# Side-chain replacements in an antibody Fv directed at a DUF493 protein

The target was a DUF493 domain-containing protein from Campylobacterota: MGCNNRSAVVQMEEEYMTLIIEYKDKEDRAVICDEIGKVEEEFGVHPEVMHKRNPNGGGSFTIEFADEIYVHSRIPGEFIEKVLNDLEIEQCDER

The starting Fv, with VH and VL each numbered sequentially, was: VH: EVQLVESGGGLIQPGGSLRLSCAASGLTVRRYAMSWVRQAPGKGLEWVSVILFSGETHYADSVKGRFTISRDNSKNTLYLQMNSLRAEDTAVYYCARSNKGLDSWGQGTLVTVSS VL: DIQMTQSPSSLSASVGDRVTITCQASQDVYSALNWYQQKPGKAPKLLIYDASKRFTGVPSRFSGSGSGTDFTFTISSLQPEDIATYYCQQTDNISYTFGQGTRLEIK

The two are predicted to dock like this:
């Protein structure tokens, strides 16, 4: 099963966890942004979210669980799982 | 509480170099996107540079190739290395933390580039 | 870069007045827009993020609205301590550009 138009990478560091979602189509920006907002409200947490555009009309969202309250918490993993499941994204092995 | 203190500003001739420092307390600079924003005397705010959580860096076109943002996690300090300074770089330089916007700012350090 | 244009450049108003400042983006920035207050001689402070969300501790007289390219910042009842310059900033794309600022004075 190959990657779709949306892909994601999870980065695990000693002190924080990061989800990066990349998308190819401009229309996906609003869909991904709305999903992040929905899961934020569901979990009652508001990680830092940064967005940038790519020249080709796609872009990326970076979601960072850096606040100390997340250290040793299950919330970042559960948040990420919910977002990826709802957006139907699996981490792709493109290597 | 969160405190950001800039230093390293001063008077320099065109073509010179300065390194600005932003010492942080009450936050860990490694855990946040950190930015430099400048303000020329009597003018508006201009975004200069950001270092993201990942360590990825970005610059305004006006400073790209001349300025380098970095951090030293052991000192909990953000830096801005400014090379090949020009008169139009004269400004108060602020460091700021991104957390739902630029929610913590230092008080700024003045850089004056003049012959 | 995405250009951010504020209107008006300056205004004077009386205590108790409703004040409105607008910000227009040259491209769609969705809701990725922040508002800052800068009092004379001080660093800026974040007031509004994501177009309409008040930052912690910000008085309820401050509000923001809009999406896409047209955004509005409102002070519902102007107070003497609101003398400042106000800036919008888009955060949808790097470079995260600011508007030129709006200087607010009290009559």
């Amino acid at each position: 099963m190959g990657c779709n138009n949306r892909s994601a990478v999870v980065q695990m560091e000693e002190e924080y966890m990061t989800l990066i979602i990349e998308y190819k189509d401009k229309e996906d920006r609003a869909v991904i942004c709305d999903e992040i907002g929905k899961v934020e409200e569901e979990f009652g947490v508001h990680p830092e979210v940064m967005h940038k555009r790519n020249p080709n009309g796609g872009g990326s969202f970076t979601i960072e669980f850096a606040d100390e309250i997340y250290v040793h918490s299950r919330i970042p993993g559960e948040f990420i799982e919910k977002v990826l499941n709802d957006l139907e994204i699996e981490q792709c092995d493109e290597r | 509480e969160v405190q950001l203190v800039e230093s390293g500003g001063g008077l320099i001739q065109p073509g010179g170099s300065l390194r600005l420092s932003c010492a942080a307390s009450g936050l860990t600079v490694r855990r946040y996107a950190m930015s430099w924003v400048r303000q020329a005397p009597g003018k508006g705010l201009e975004w200069v540079s950001v270092i993201l959580f990942s360590g990825e860096t970005h610059y305004a076109d006006s400073v790209k190739g001349r300025f380098t943002i970095s951090r030293d996690n052991s000192k909990n300090t953000l830096y801005l290395q400014m090379n090949s300074l020009r008169a139009e770089d004269t400004a108060v330089y602020y460091c700021a933390r991104s957390n739902k916007g630029l929610d913590s700012w230092g008080q700024g350090t003045l850089v004056t580039v003049s012959s | 870069d995405i250009q951010m244009t504020q209107s008006p450049s300056s205004l004077s108003a009386s205590v108790g007045d409703r004040v409105t400042i607008t910000c227009q983006a040259s491209q769609d920035v969705y809701s990725a827009l922040n508002w800052y207050q800068q009092k004379p001689g001080k660093a800026p402070k974040l007031l509004i993020y994501d177009a309409s969300k008040r930052f912690t501790g910000v008085p309820s007289r401050f509000s923001g609205s809009g999406s896409g390219t047209d955004f509005t910042f409102t002070i519902s009842s102007l107070q003497p301590e609101d003398i400042a310059t106000y800036y919008c900033q888009q955060t949808d794309n790097i470079s995260y550009t600011f508007g030129q600022g709006t200087r607010l004075e009290i009559k």

All structures and binding effects described here came from computational prediction, and none was measured.

(1) VH A33->F, applied to the starting design, yielded a tighter predicted binder. In CDR-H1, alanine had rested against target M50, whereas the phenyl ring lay against target E48 and E64. Nearby, VH L52 and F53 gained contacts with target E64, while VH R31 lost its hold on target E15 and A66. The larger side chain probably filled space that alanine had left open. This variant became the baseline.

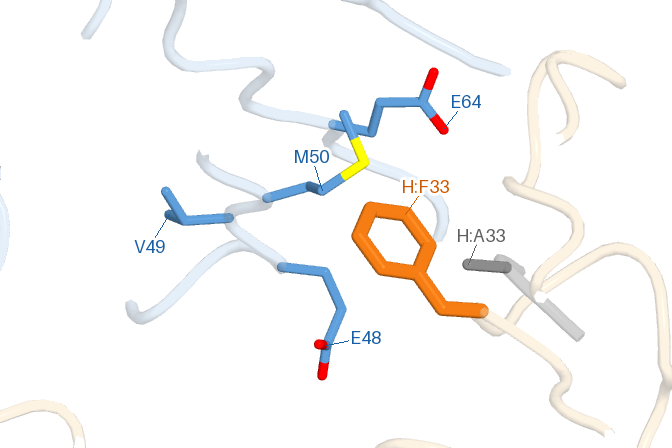
VH A33->F beside target E48, V49, M50 and E64, with the old side chain in gray, the new one in orange and target residues in blue. Here and below, any dashes link polar atoms that lie close in one sampled model; the text follows the consensus of the predictions, so the two can differ.

(2) The predicted effect of VL D92->I on target engagement was a large reduction. This CDR-L3 aspartate had formed salt bridges with target R29 and R53, and its backbone had hydrogen-bonded to target H51. With isoleucine, the complex could not be modelled reliably, so it remained unclear whether the lost charge or the branched shape mattered more. The baseline was retained.

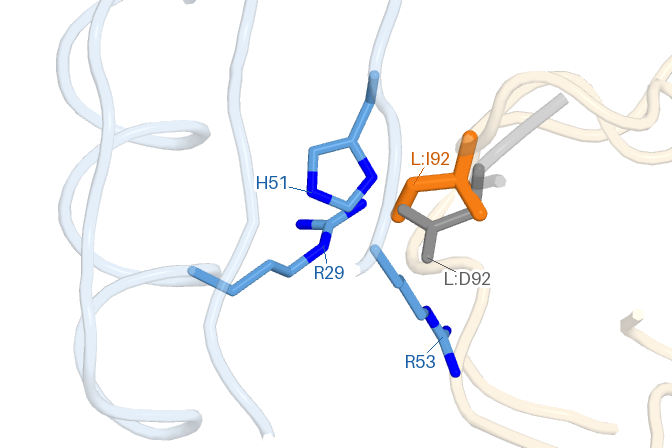
VL D92->I laid onto the earlier design's pose, with target R29, H51 and R53.

(3) With VH F33->E, the Fv was predicted to rank below the baseline as a binder. The ring's packing on target E48 and E64 gave way to a different pose, in which glutamate paired with target K52 but lay near the like charge of target E22. An acid was presumably unwelcome on the acidic patch that phenylalanine had covered, and VH F33 was kept.

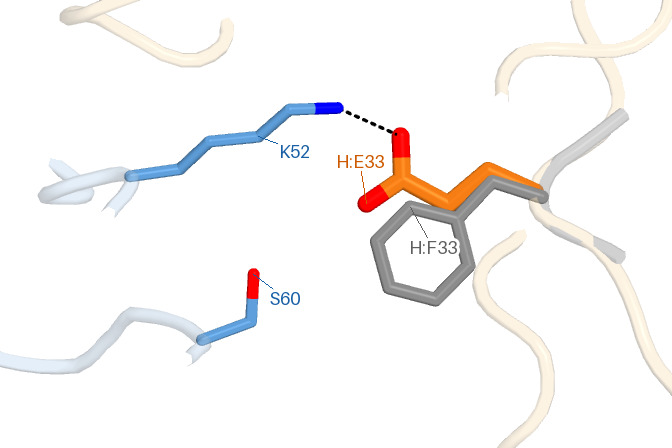
VH F33->E with target K52 and S60, the old binder laid onto the new pose.

(4) The replacement VL N93->S left the modelled hold on the target neither tighter nor looser. Like asparagine, serine at this CDR-L3 position lay against target R53 and hydrogen-bonded to its backbone, suggesting that either small polar residue could serve. A hydrogen bond from VL Y96 to the backbone of target H51 disappeared without evident cost. The replacement was not carried forward.

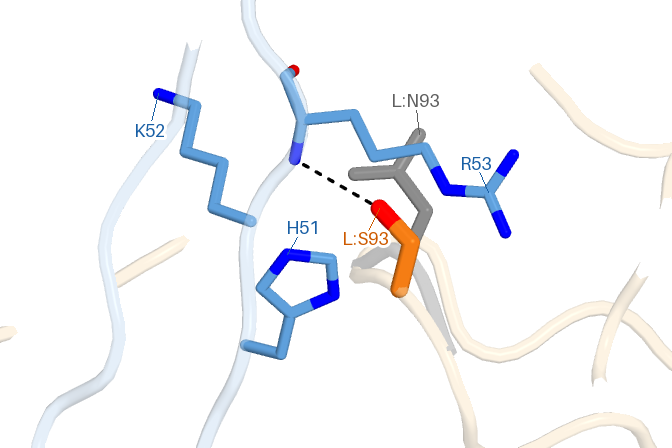
VL N93->S beside target H51, K52 and R53.

(5) VH F53->I yielded a much tighter predicted binder. In CDR-H2, isoleucine preserved the ring's contacts with target Y16, E64 and A66, including the backbone hydrogen bond to E64, and also reached target E48. Elsewhere, VH R31 gained packing against target A66, and VH K100 against target H46. The more compact hydrophobic side chain may have let the loops settle more closely. This variant became the baseline.

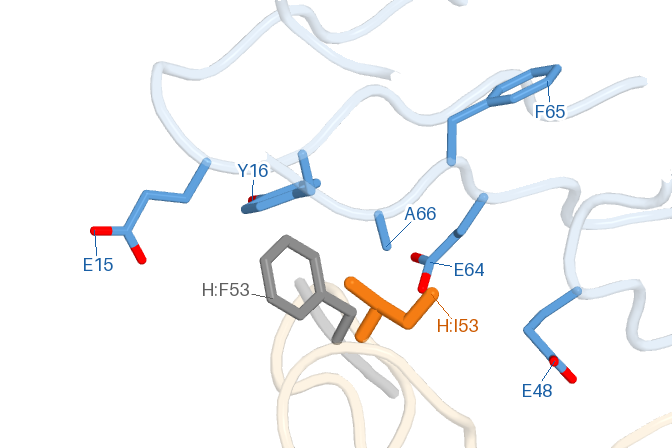
VH F53->I among target E15, Y16, E48, E64, F65 and A66.

(6) The joint effect of VH R31->S, VH K100->R and VL I94->V was improved predicted engagement. In CDR-H1, serine replaced a salt bridge to target E68 with a hydrogen bond, and packed against target I69 instead of A66 and E68. In CDR-H3, arginine kept lysine's contacts with target H46 but not its salt bridge to target E40. In CDR-L3, valine preserved the packing on target M50 and K52 and the backbone pairing with H51. VH T28 also gained contact with target E68, and VH R30 with target E15. No single replacement could be credited, and all three entered the baseline.

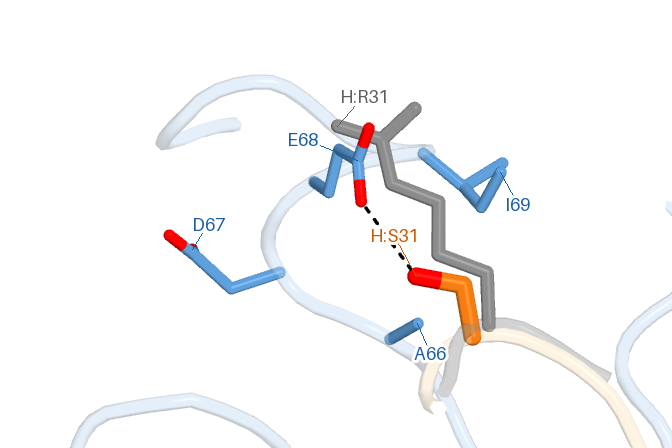
VH R31->S beside target A66, D67, E68 and I69.

(7) With VH F33->N, the Fv was expected to rank far below the baseline. Phenylalanine had by now spanned target E48, V49, M50 and E64. Asparagine touched E48 and hydrogen-bonded to E64 but no longer reached the nonpolar pair, and VH S31 lost its bond to target E68. A polar contact apparently could not substitute for broad packing, and the baseline stood.

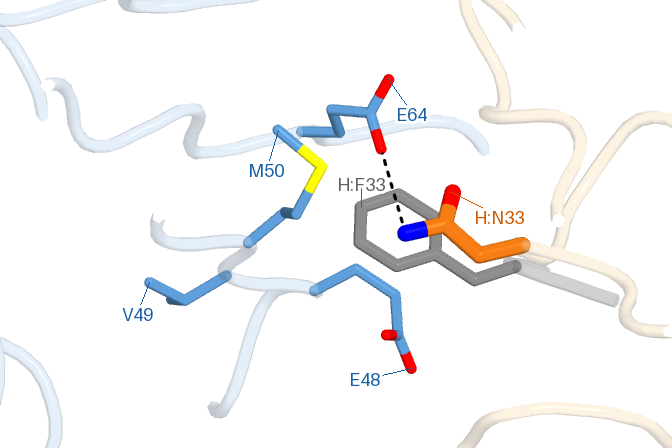
VH F33->N beside target E48, V49, M50 and E64.

(8) After VL K53->N, the computed hold on the target was about the same. This CDR-L2 lysine had only grazed target E41, and asparagine made no persistent contact. The position seemed too peripheral for its charge to contribute much, and the baseline was unchanged.

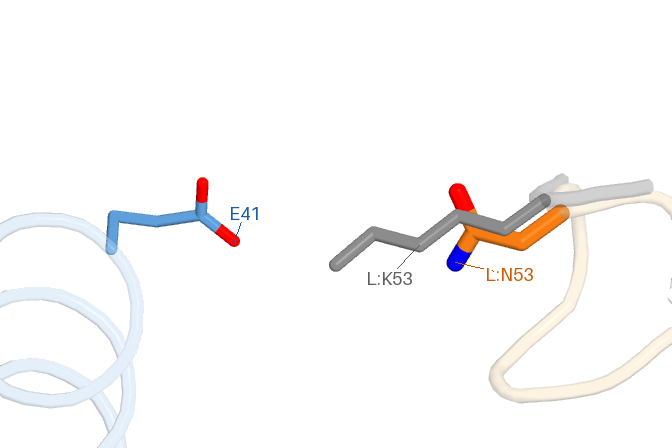
VL K53->N shown with target E41.

(9) VH R100->M yielded a predicted binder equivalent to the baseline. Methionine lost arginine's hydrogen bond to target H46 but still lay against that residue. A long, flexible side chain therefore appeared sufficient here, even without a positive charge. Arginine remained in the baseline.

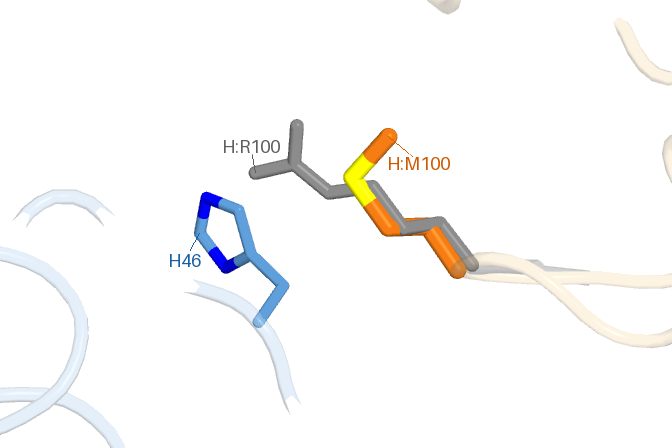
VH R100->M beside target H46.

(10) The combined effect of VH F33->P, VH I53->W and VH S98->R was sharply reduced predicted engagement. The original residues had all contacted target E48, the first two by packing and the CDR-H3 serine through a hydrogen bond. No dependable pose emerged for the variant. Removing a ring while adding bulky neighbours may have spoiled the fit, but the individual effects could not be separated, and none of the replacements was kept.

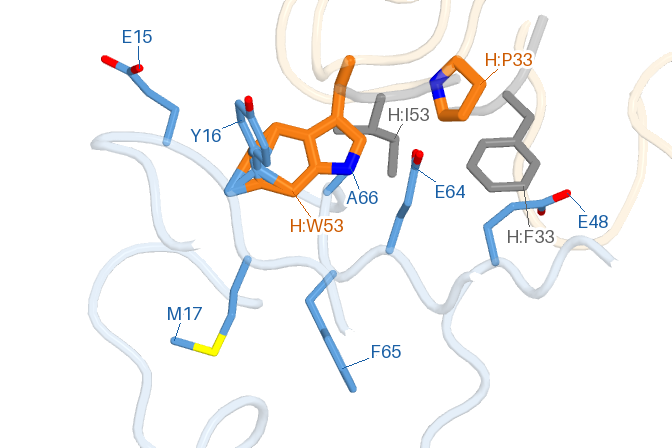
VH I53->W and VH F33->P with target residues including Y16, E48, E64 and A66.

(11) With VH Y32->D, VL D92->L and VL N93->V, the Fv was predicted to fall far below the baseline. The CDR-H1 tyrosine had rested on target I69, while the VL pair had made polar contacts across target R29, H51 and R53. The variant could not be placed on the target with confidence, so no new contacts were available to explain the loss or assign it to one replacement. The baseline was retained.

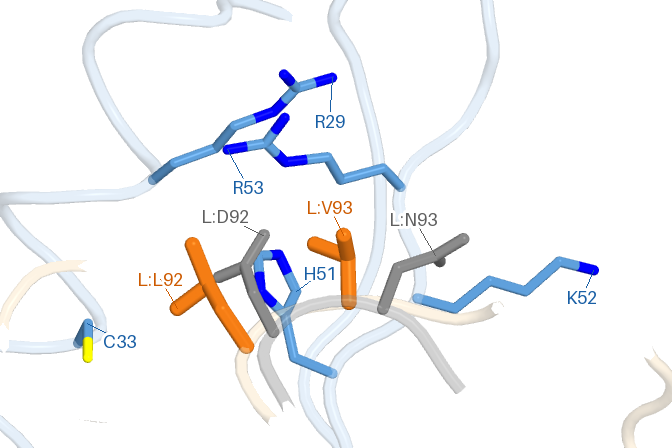
VL D92->L and VL N93->V with target R29, C33, H51, K52 and R53.

(12) The replacements VL D28->Y, VL N93->Y and VL V94->S together loosened the modelled hold. VL Y28, in CDR-L1, kept the backbone hydrogen bond to target R53, whereas VL Y93 touched that arginine without bonding to its backbone. VL S94 retained target M50 and H51 but lost K52. VL D92 also lost its salt bridge to target R29. New contacts from VL D92 to target H51 and VL Y96 to target M50 apparently did not compensate, although no single cause was isolated. The variant was discarded.

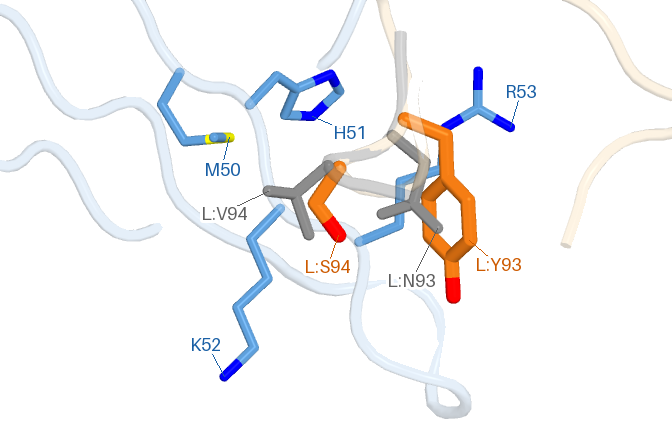
VL V94->S and VL N93->Y beside target M50, H51, K52 and R53.

(13) VH S98->P yielded a binder computed to match the baseline. Proline gave up serine's hydrogen bond to target E48 and made no lasting contact, while VH R100 lost target H46 and VH R30 its packing on target E15. However, target E48 gained packing from VH Y32, a backbone hydrogen bond from VH F33 and a salt bridge from VH R97, which plausibly offset those losses. Serine was kept.

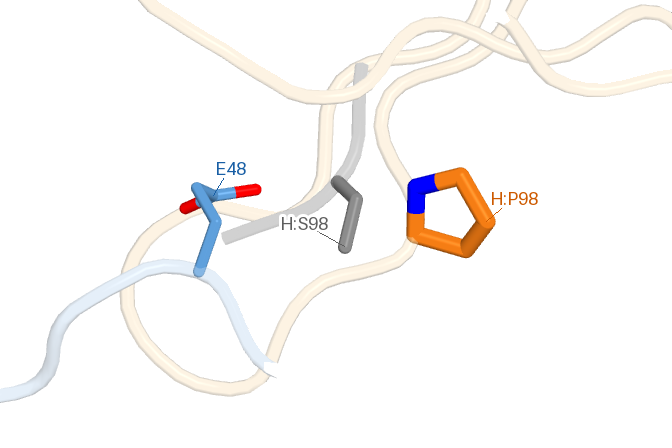
VH S98->P shown with target E48.

(14) Predicted engagement after VL D92->Y was comparable to the baseline. Tyrosine lost the salt bridges to target R29 and R53, but kept the backbone bond to target H51 and packed against that histidine. VL I2, Y30 and K53 gained contacts with target R53, C33 and E41, respectively, while VL D28 lost its bond to target R53 and VL Y30 its packing on target R29. The negative charge thus seemed dispensable when other contacts replaced it, so charge alone was unlikely to explain the isoleucine result. The baseline kept aspartate.

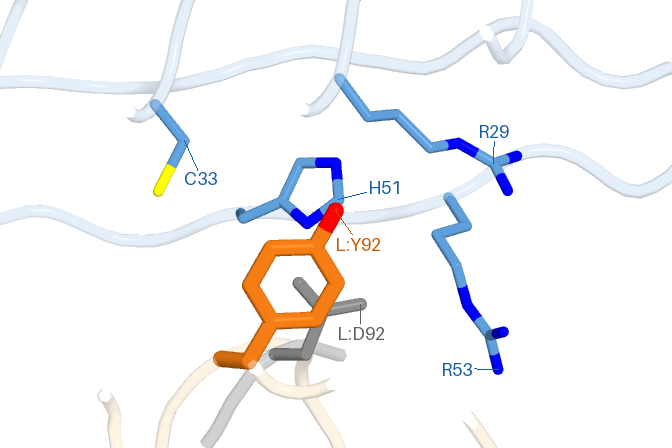
VL D92->Y among target R29, C33, H51 and R53.

(15) With VL Y30->W, the Fv was expected to rank alongside the baseline. Both aromatic residues, in CDR-L1, lay against R29 and A30 on a target helix. The larger ring found no additional partner, which may explain the lack of benefit, and it was not adopted.

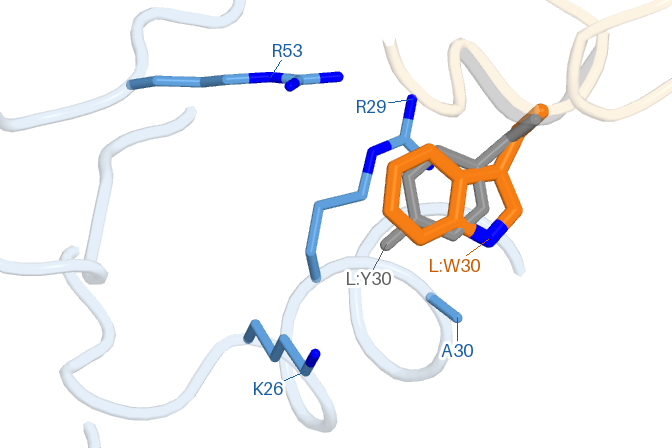
VL Y30->W with target K26, R29, A30 and R53.

(16) The replacement VH Y32->F made the predicted hold neither tighter nor looser. Phenylalanine rested on target I69 as tyrosine had, suggesting that the ring supplied the contact and the hydroxyl added little. The baseline was unchanged.

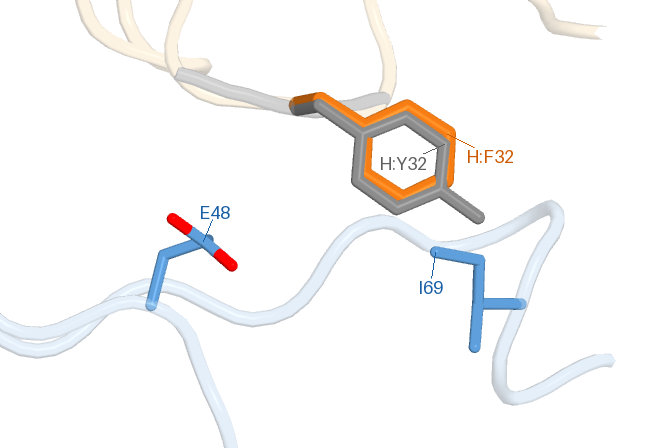
VH Y32->F with target E48 and I69.

The best design overall was variant 6, which carried VH R31->S, A33->F, F53->I and K100->R together with VL I94->V. It had a confidently modelled interface and was predicted to bind far better than the starting Fv.

Its sequence was: VH: EVQLVESGGGLIQPGGSLRLSCAASGLTVRSYFMSWVRQAPGKGLEWVSVILISGETHYADSVKGRFTISRDNSKNTLYLQMNSLRAEDTAVYYCARSNRGLDSWGQGTLVTVSS VL: DIQMTQSPSSLSASVGDRVTITCQASQDVYSALNWYQQKPGKAPKLLIYDASKRFTGVPSRFSGSGSGTDFTFTISSLQPEDIATYYCQQTDNVSYTFGQGTRLEIK

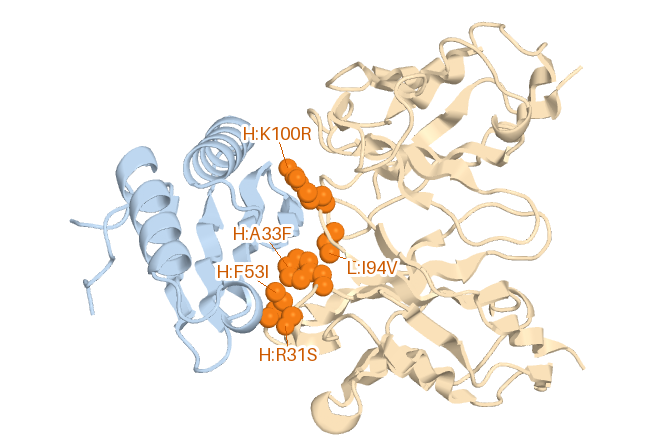
The whole final complex, with the target in pale blue, the binder in pale orange and side chains that differ from the start as orange spheres.

Taken together, the predictions favored well-fitted hydrophobic packing on the target strands bearing E48, V49, M50 and E64, despite the acidic character of that surface. At VH 33, phenylalanine outperformed alanine, glutamate and asparagine. At VH 53, facing target Y16 and A66 as well, isoleucine was much better than phenylalanine, so fit appeared to matter more than size. VH S31, VH R100 and VL V94 were favored only as a group.

Along target M50 to R53, the favored designs kept backbone hydrogen bonds from CDR-L3, a small polar residue at VL 93 and an aliphatic one at VL 94. VL 92 accepted either aspartate, which paired with target R29 and R53, or tyrosine, which packed on target H51. There was more latitude elsewhere: alternative aromatic rings at VH 32 and VL 30, proline at VH 98, methionine at VH 100 and asparagine at VL 53 each left predicted binding about the same. The predictions argued against small or polar residues at VH 33, isoleucine at VL 92, and the tested combinations that drastically changed several side chains around target E48 or R53.